# Designing an antibody against a DUF3106 domain-containing protein

Target, a DUF3106 domain-containing protein from Alteromonadales (residues unprefixed): MKIRFAFLSLFIVVRGAVAASELGPPEGVSEEDWKAYLNLKKDRKAMLKKRFENELRIAPPLPPWKKHPDHQSGSMFWRMGVGEEYLTDYFSVYLKYASDDELKAYKLKYPAPRGWQDWYKEN

Starting antibody Fv (heavy chain H:, light chain L:, each numbered sequentially): VH: QVQLKQSGPGLVQPGGSLSITCTVSGFSLIFFNMHWVRQSPGKGLEWLGVIRDENLQFYNTPFTSRLSINKDNSKSQVFFKMNSLQSNDTAIYYCARSEFLYRYDLAYWGQGTLVTVSA VL: DIQMTQSPVILSVSPGERVSFSCRASQSVDDHLHWYQQRTNGSPRLLIKYATTLDSGIPSRFSGSGSGTDFTLSINSVESEDIADYYCQQNFYPPPTFGAGTKLELK

The predicted pose of the binder on its target:
Amino acid sequence: MKIRFAFLSLFIVVRGAVAASELGPPEGVSEEDWKAYLNLKKDRKAMLKKRFENELRIAPPLPPWKKHPDHQSGSMFWRMGVGEEYLTDYFSVYLKYASDDELKAYKLKYPAPRGWQDWYKEN
Amino acid sequence: QVQLKQSGPGLVQPGGSLSITCTVSGFSLIFFNMHWVRQSPGKGLEWLGVIRDENLQFYNTPFTSRLSINKDNSKSQVFFKMNSLQSNDTAIYYCARSEFLYRYDLAYWGQGTLVTVSA
Amino acid sequence: DIQMTQSPVILSVSPGERVSFSCRASQSVDDHLHWYQQRTNGSPRLLIKYATTLDSGIPSRFSGSGSGTDFTLSINSVESEDIADYYCQQNFYPPPTFGAGTKLELK
């Protein structure tokens, strides 16, 4: 059962893009479409890494439950528009690129409430 | 060249079911979100739901109990099924493609499928 | 749901005139506001995305402005091919919602 389907699915897609570049196209996908997909993911990864280095490391983002407290973790708010952008382009990026010490301090400052605790359970 | 091509018009009895196939070309469904929108005299343009590139579906609240959106990535097809149609479900139904992830500006639209629910 | 209110219902103009379409959201949608054109018997066509950005291939006579709750689509010199219905749409909060449209017609 995929309890964390929304977060795990999105997070896996970002990380899976790195691994998927080694596997070749999925069945039913042309080489041309696969190349275009890989280029898009590479460009997006580069953009997000720049956002971490130039912005998020200097001024860490508020976690979702502080930024948009009126929206439950599983709601559609987090699957479109401003809500999803915040998760994928800000919060997840900080969690991915912050050092272990930075992340430890961040988690102490912003304890995850019910519904968000799985976002902190990377392993 | 991006194209979205919908199956032809439908005549549905009250209480019946509607099935529409949206066949796409010029892109792969594994990379894009696909939406359904209907247009009726009573309610205008109405967003019905989305099937995401990762195969997750979200439906507008009034339709959650009777709408199903699925896809076959290898056949480049998106399937729309709605049950329990009534006369106020008479509308033109569109499939549409948005940009990557959370961007729901609908840049590409199918030609529309007129669905008539006989009274 | 965020309500999108368009005004007027009908705009009647002559070719070459400047025309503006109004769209108001019931609460702020920041810049997550898009404009569509729909000709008779046609599908909606994206014109303006994120309040001000012309979509690829849209003539420069179209422009968009506004943020928050009040938005305007403008055509600086109407051509006969611009006769259509025009809709605004927000995607700031789910579900995405559309206005009821403004009809542009020739005098």

All structures and effects described here are computational predictions, and none has been checked in the laboratory.

## CDR-H2 and CDR-L3

With the starting antibody as the baseline, what does H:p.Arg52His do in CDR-H2?

Result: Predicted affinity is lower. H:Arg52 forms a salt bridge with the target's Glu84 and a hydrogen bond to the backbone of Arg79, despite their like charges. Histidine only grazes Arg79, and H:Tyr102 loses contact with Met80. The shorter, mostly neutral side chain probably cannot replace arginine's reach and charge.

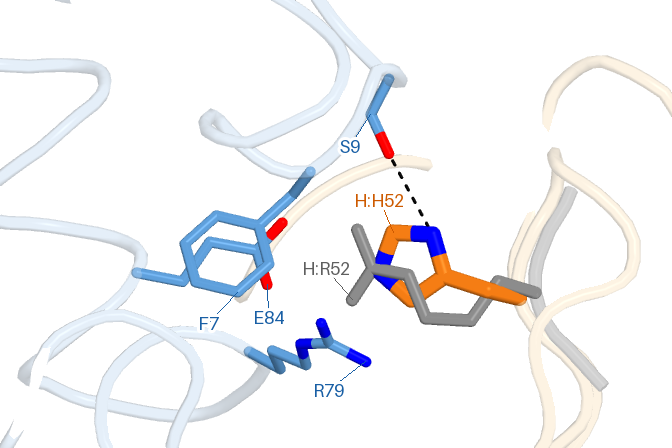
H:p.Arg52His near Arg79 and Glu84, with the old side chain in gray, the new one in orange and target residues in blue. Throughout, dashed lines are the polar contacts of just the one model drawn; the description keeps to bonds found in a majority of the models.

How does L:p.Pro94Ala fare in CDR-L3?

Result: The mutant has lower predicted affinity. L:Pro94 rests against Met76, Phe77 and Met80, a hydrophobic patch on the target. Alanine keeps the methionines but misses Phe77, while H:Phe31 loses Trp34. Proline's ring may both fill the patch and hold the loop in shape.

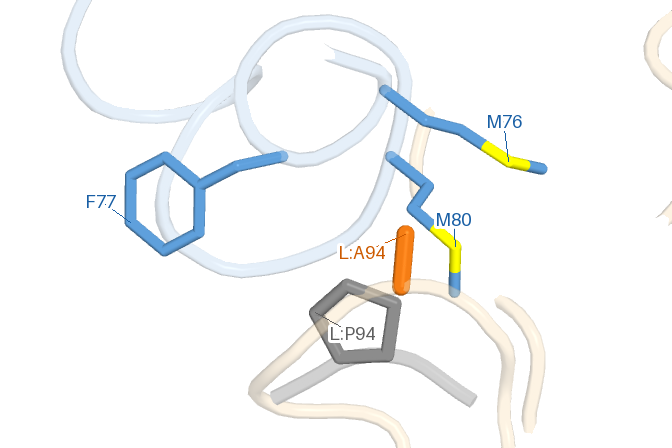
L:p.Pro94Ala with Met76, Phe77 and Met80.

What follows from L:p.Asn91Trp, in the same loop?

Result: Predicted affinity is about the same, so the baseline stays. Asparagine brushes Met80 and Gly81. Tryptophan lies against Gly81, and the framework residue H:Trp47 gains contact with Met80. The bulk seems to fit, but the added contact brings no clear benefit.

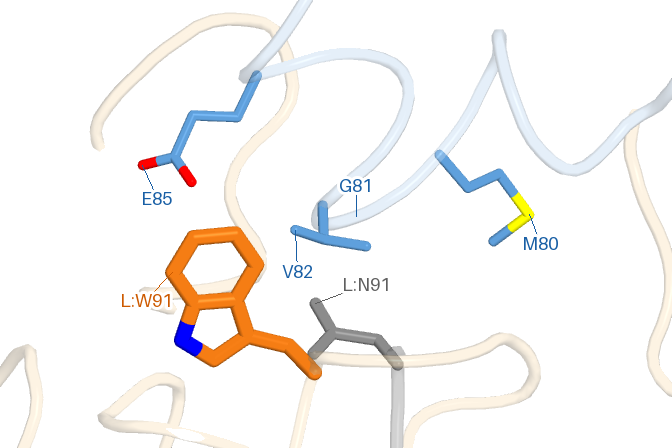
L:p.Asn91Trp with Met80, Gly81, Val82 and Glu85.

What happens with L:p.Pro94Tyr?

Result: This edit lowers predicted affinity. Like alanine, tyrosine touches Met76 and Met80 but loses Phe77. Since a small and a large replacement give up the same contact, proline's shape probably matters more than side-chain size.

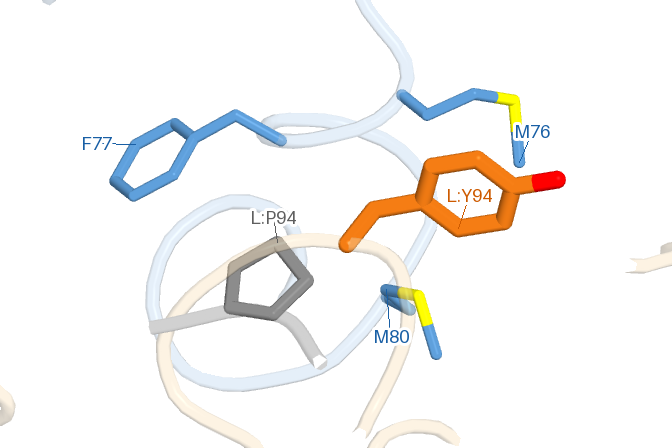
L:p.Pro94Tyr with Met76, Phe77 and Met80.

And with L:p.Pro94Arg?

Result: Predicted affinity is far lower. The mutant cannot be placed reliably on the target, so its contacts are unknown. A plausible reading is that it loses proline's fit and also brings a charge into a hydrophobic patch. L:Pro94 is kept.

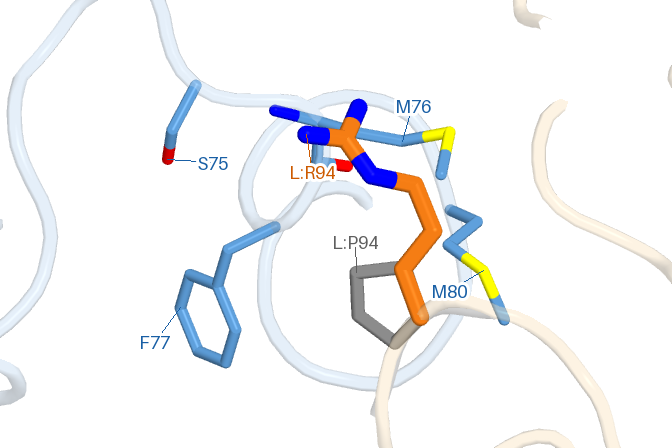
L:p.Pro94Arg laid onto the baseline's pose, with Ser75, Met76, Phe77 and Met80.

## CDR-H3 and its heavy-chain neighbors

What is the effect of H:p.Tyr104Leu in CDR-H3?

Result: Predicted affinity is higher, and this mutant becomes the baseline. Tyrosine touches Met80 and hydrogen-bonds to the Arg79 backbone. Leucine gives up that bond and settles against Met80 and Gly81, in a target loop. The antibody shifts, with H:Trp47 gaining Met80 as H:Tyr102 loses it. A compact aliphatic side chain may fit this loop well enough to outweigh the lost bond.

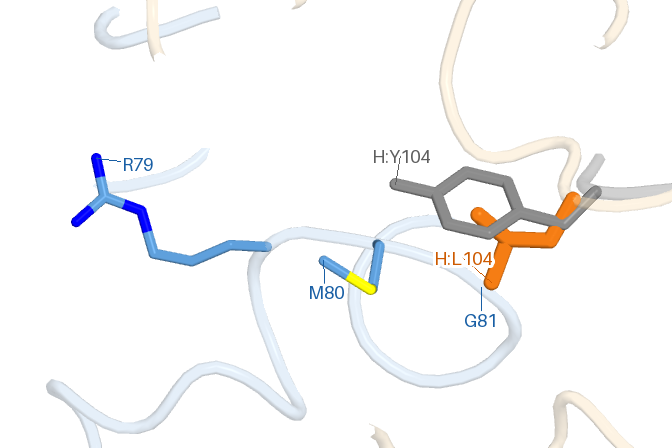
H:p.Tyr104Leu with Arg79, Met80 and Gly81.

How does H:p.Tyr102Lys, also in CDR-H3, compare?

Result: Predicted affinity comes out lower. H:Tyr102 lies against Gly81, Glu84, Glu85 and Asp89, with a hydrogen bond to Asp89 and a backbone-to-backbone bond to Gly81. Lysine keeps the glutamates and forms a salt bridge with Asp89, but loses Gly81 and brings its charge near the target's Arg44. H:Leu104 also loses Gly81, and L:His32 loses Val82. Matching the acidic surface's charge apparently does not make up for tyrosine's fit.

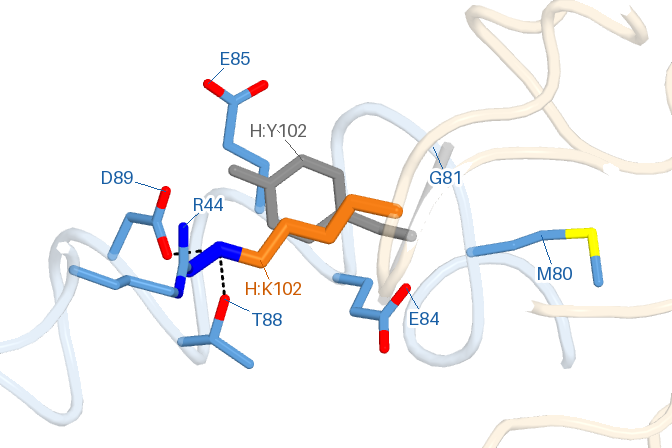
H:p.Tyr102Lys with Arg44, Gly81, Glu84, Glu85 and Asp89.

What does H:p.Asn33Arg do in CDR-H1?

Result: The edit gives higher predicted affinity and joins the baseline. Asparagine has no lasting contact with the target, whereas arginine reaches Glu84 and forms a salt bridge. The pose moves, costing H:Ser28 a hydrogen bond to Asp33 and H:Ile30 its contact with Pro26. The new charge pair probably outweighs both, and it comes from a previously idle position.

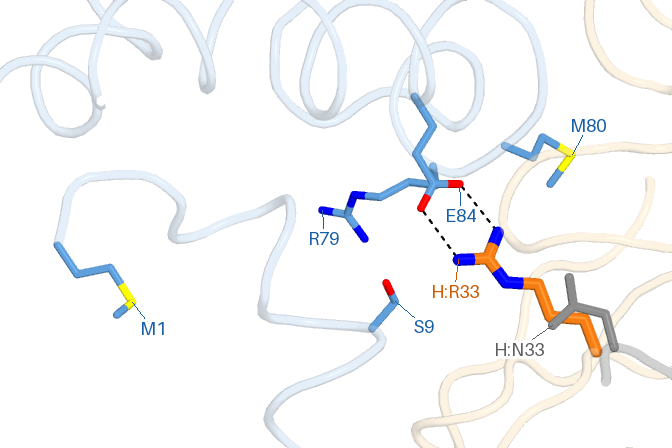
H:p.Asn33Arg with Arg79, Met80 and Glu84.

Does H:p.Tyr59Phe in CDR-H2 make a difference?

Result: Predicted affinity is essentially unchanged, and the edit is not kept. Either ring only skims Met76, so the tyrosine hydroxyl appears to contribute little to the interface.

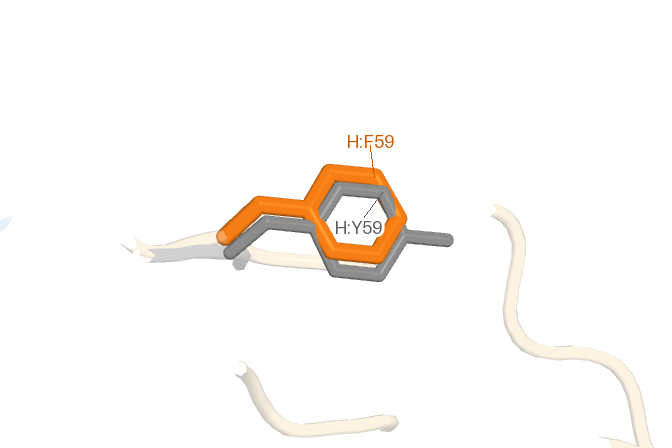
H:p.Tyr59Phe, with no target residue close enough to be drawn.

What about H:p.Phe27Val in CDR-H1?

Result: The mutant is about level with the baseline in predicted affinity and is set aside. Phenylalanine has marginal contact with Asp33, and valine has no steady partner. In a shifted pose, H:Ile30 picks up Tyr37 and H:Phe31 picks up Ala36. This edge seems able to rearrange at little gain or cost.

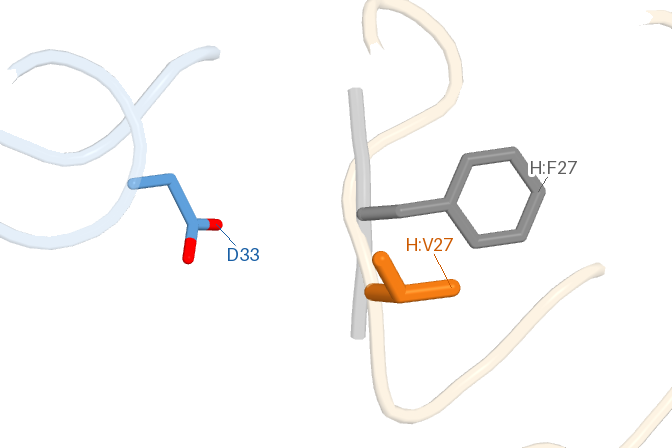
H:p.Phe27Val with Asp33.

Back in CDR-H3, how does H:p.Leu104Phe fare?

Result: Predicted affinity is lower than with leucine, which stays. Phenylalanine retains Met80 but loses Gly81. Both aromatic residues seen here trail leucine, suggesting that a flat, bulky ring suits this space less well, with or without a hydroxyl.

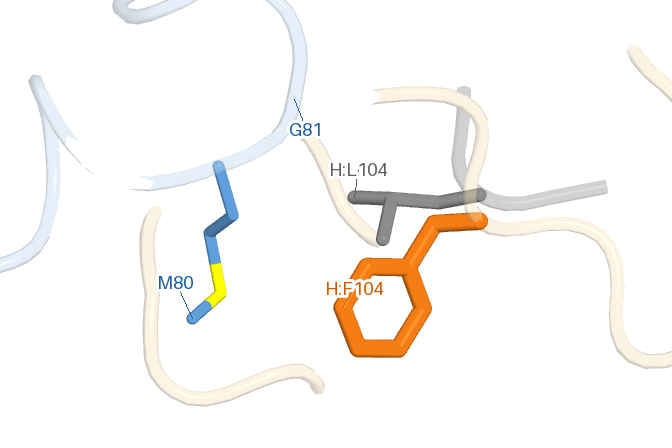
H:p.Leu104Phe with Met80 and Gly81.

What does H:p.Tyr102Arg bring?

Result: The prediction is for lower affinity. Arginine touches Glu84, hydrogen-bonds to Thr88 and forms a salt bridge with Asp89. However, it loses Glu85 and the Gly81 backbone bond, and like lysine it approaches Arg44.

As the pose shifts, H:Phe100 gains Tyr37, L:His32 hydrogen-bonds to Glu85, and L:Phe92 makes a backbone bond with Val82. Meanwhile H:Phe58 loses Met80 and H:Leu104 loses Gly81. The new polar contacts apparently cannot replace the way tyrosine seats the loop.

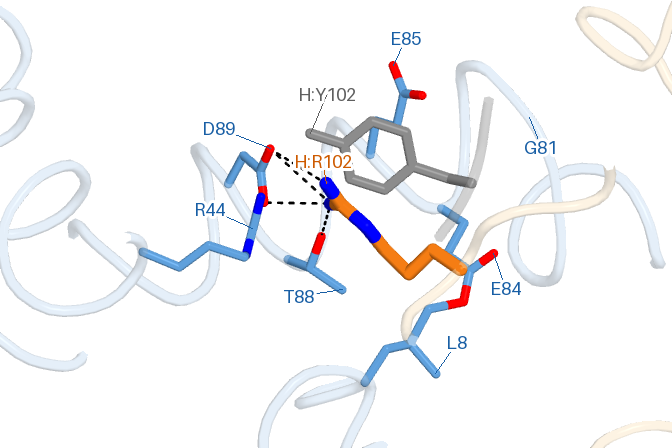
H:p.Tyr102Arg with Arg44, Gly81, Glu84, Glu85, Thr88 and Asp89.

## CDR-H1 and CDR-H2

What is the outcome of H:p.Phe31Ser in CDR-H1?

Result: Predicted affinity barely moves, and the baseline stands. Phenylalanine covers Val29, Trp34 and Tyr37, while serine only brushes Tyr37 and Leu40. The antibody repositions so that H:Ile30 meets Trp34 and Tyr37 and H:Ser28 meets Asp33, though H:Phe58 loses Met76. The neighboring isoleucine may be compensating for the missing ring.

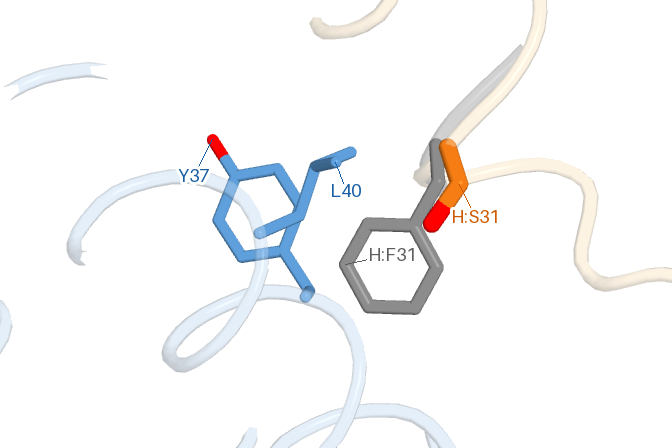
H:p.Phe31Ser with Tyr37 and Leu40, the old antibody laid onto the new pose.

How does H:p.Val50Trp play out in CDR-H2?

Result: Predicted affinity is lower with tryptophan. Valine hardly reaches Met80, whereas the indole presses against both Arg79 and Met80. H:Arg52, however, loses its hydrogen bond to the Arg79 backbone, and H:Phe58 loses Met80. The large ring probably crowds out neighbors that were better placed.

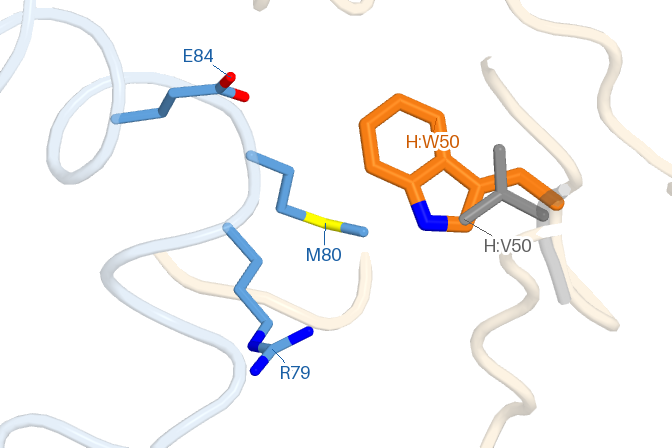
H:p.Val50Trp with Arg79, Met80 and Glu84.

What does H:p.Ser28Arg do in CDR-H1?

Result: There is no clear change in predicted affinity, and serine stays. In this baseline it only grazes Val29 and Asp33. Arginine lies against Asp33 and forms a salt bridge with it, while H:Ile30 gains Asp33 and H:Phe31 gains Ala36. These contacts do not explain the flat outcome, although a salt bridge at an exposed edge is often worth little.

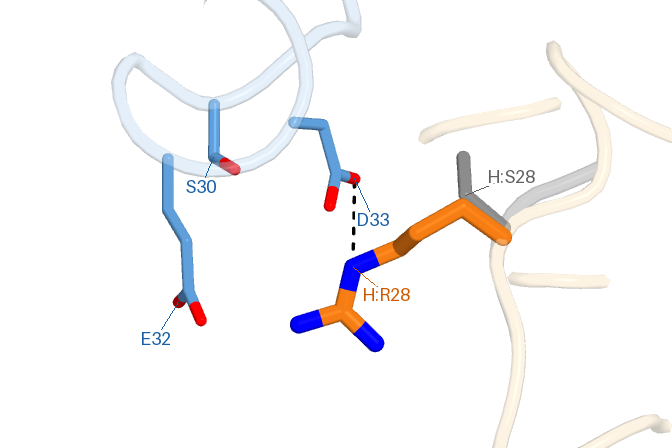
H:p.Ser28Arg with Ser30, Glu32 and Asp33, the old antibody laid onto the new pose.

## CDR-L3 and CDR-H3

What comes of L:p.Phe92Gly in CDR-L3?

Result: Predicted affinity is higher, and the edit is carried forward. Phenylalanine leans on Val82, whereas glycine makes a backbone-to-backbone hydrogen bond with it. L:Tyr93 trades His71 for Val82, and H:Leu104 loses Gly81. In CDR-H1, H:Ser28 regains its bond to Asp33 and H:Ile30 returns to Pro26. Removing the ring may let the flexible backbone settle against the target. The Val82 bond may not be the whole reason, since it also appears with phenylalanine in H:p.Tyr102Arg.

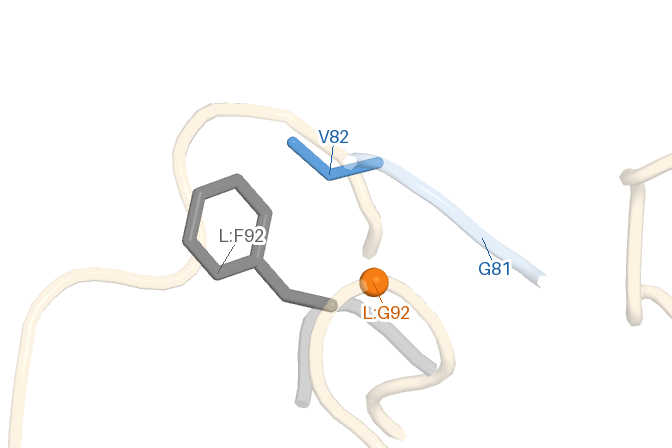
L:p.Phe92Gly with Gly81 and Val82.

On this baseline, how does H:p.Tyr102Lys fare?

Result: Once more, predicted affinity is lower. Lysine now holds no steady contact, giving up tyrosine's bonds to Gly81 and Asp89 and its contact with Glu84 and Glu85. H:Phe100 loses Arg44, although L:His32 gains a hydrogen bond to Glu85. Every replacement tried here loses the Gly81 backbone bond, suggesting that tyrosine helps position the loop.

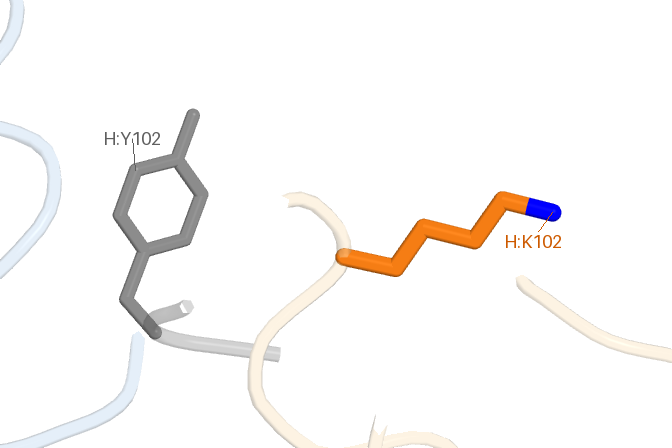
H:p.Tyr102Lys, the old antibody laid onto the new pose, with no target residue close enough to be drawn.

## The whole interface

The best design is H:p.Asn33Arg + H:p.Tyr104Leu + L:p.Phe92Gly. Its predicted affinity is far higher than the starting antibody's, and its interface is modelled with confidence.

Final sequence: VH: QVQLKQSGPGLVQPGGSLSITCTVSGFSLIFFRMHWVRQSPGKGLEWLGVIRDENLQFYNTPFTSRLSINKDNSKSQVFFKMNSLQSNDTAIYYCARSEFLYRLDLAYWGQGTLVTVSA VL: DIQMTQSPVILSVSPGERVSFSCRASQSVDDHLHWYQQRTNGSPRLLIKYATTLDSGIPSRFSGSGSGTDFTLSINSVESEDIADYYCQQNGYPPPTFGAGTKLELK

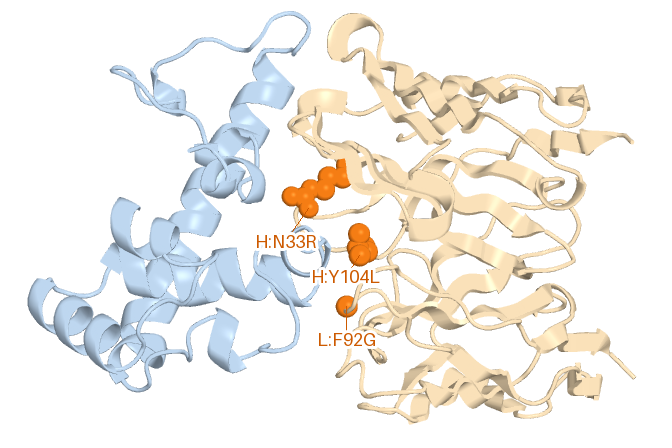
The final complex, with the target in pale blue, the antibody in pale orange and the side chains that differ from the start as orange spheres.

The predictions favor a close fit to the target from Met76 to Asp89. The hydrophobic patch of Met76, Phe77 and Met80 prefers proline at L:94, and Met80 is better served by leucine than by an aromatic ring at H:104. H:Trp47, H:Phe58 and L:Tyr93 also line this patch, and H:Phe100 covers Leu40 and Arg44, but these positions are untested.

Glu84 favors long, positive side chains at H:33 and H:52, the latter also bonding to the Arg79 backbone. H:102 favors tyrosine, which lies along the acidic helix and bonds to Gly81 and Asp89. Glycine at L:92 is preferred to phenylalanine beside the Val82 backbone.

The predictions argue against replacing L:Pro94, especially with arginine, and against histidine at H:52, tryptophan at H:50, or positive charge at H:102 near Arg44. H:27, H:28, H:31, H:59 and L:91 tolerate the edits tried but gain nothing clear from them, even when contacts are added.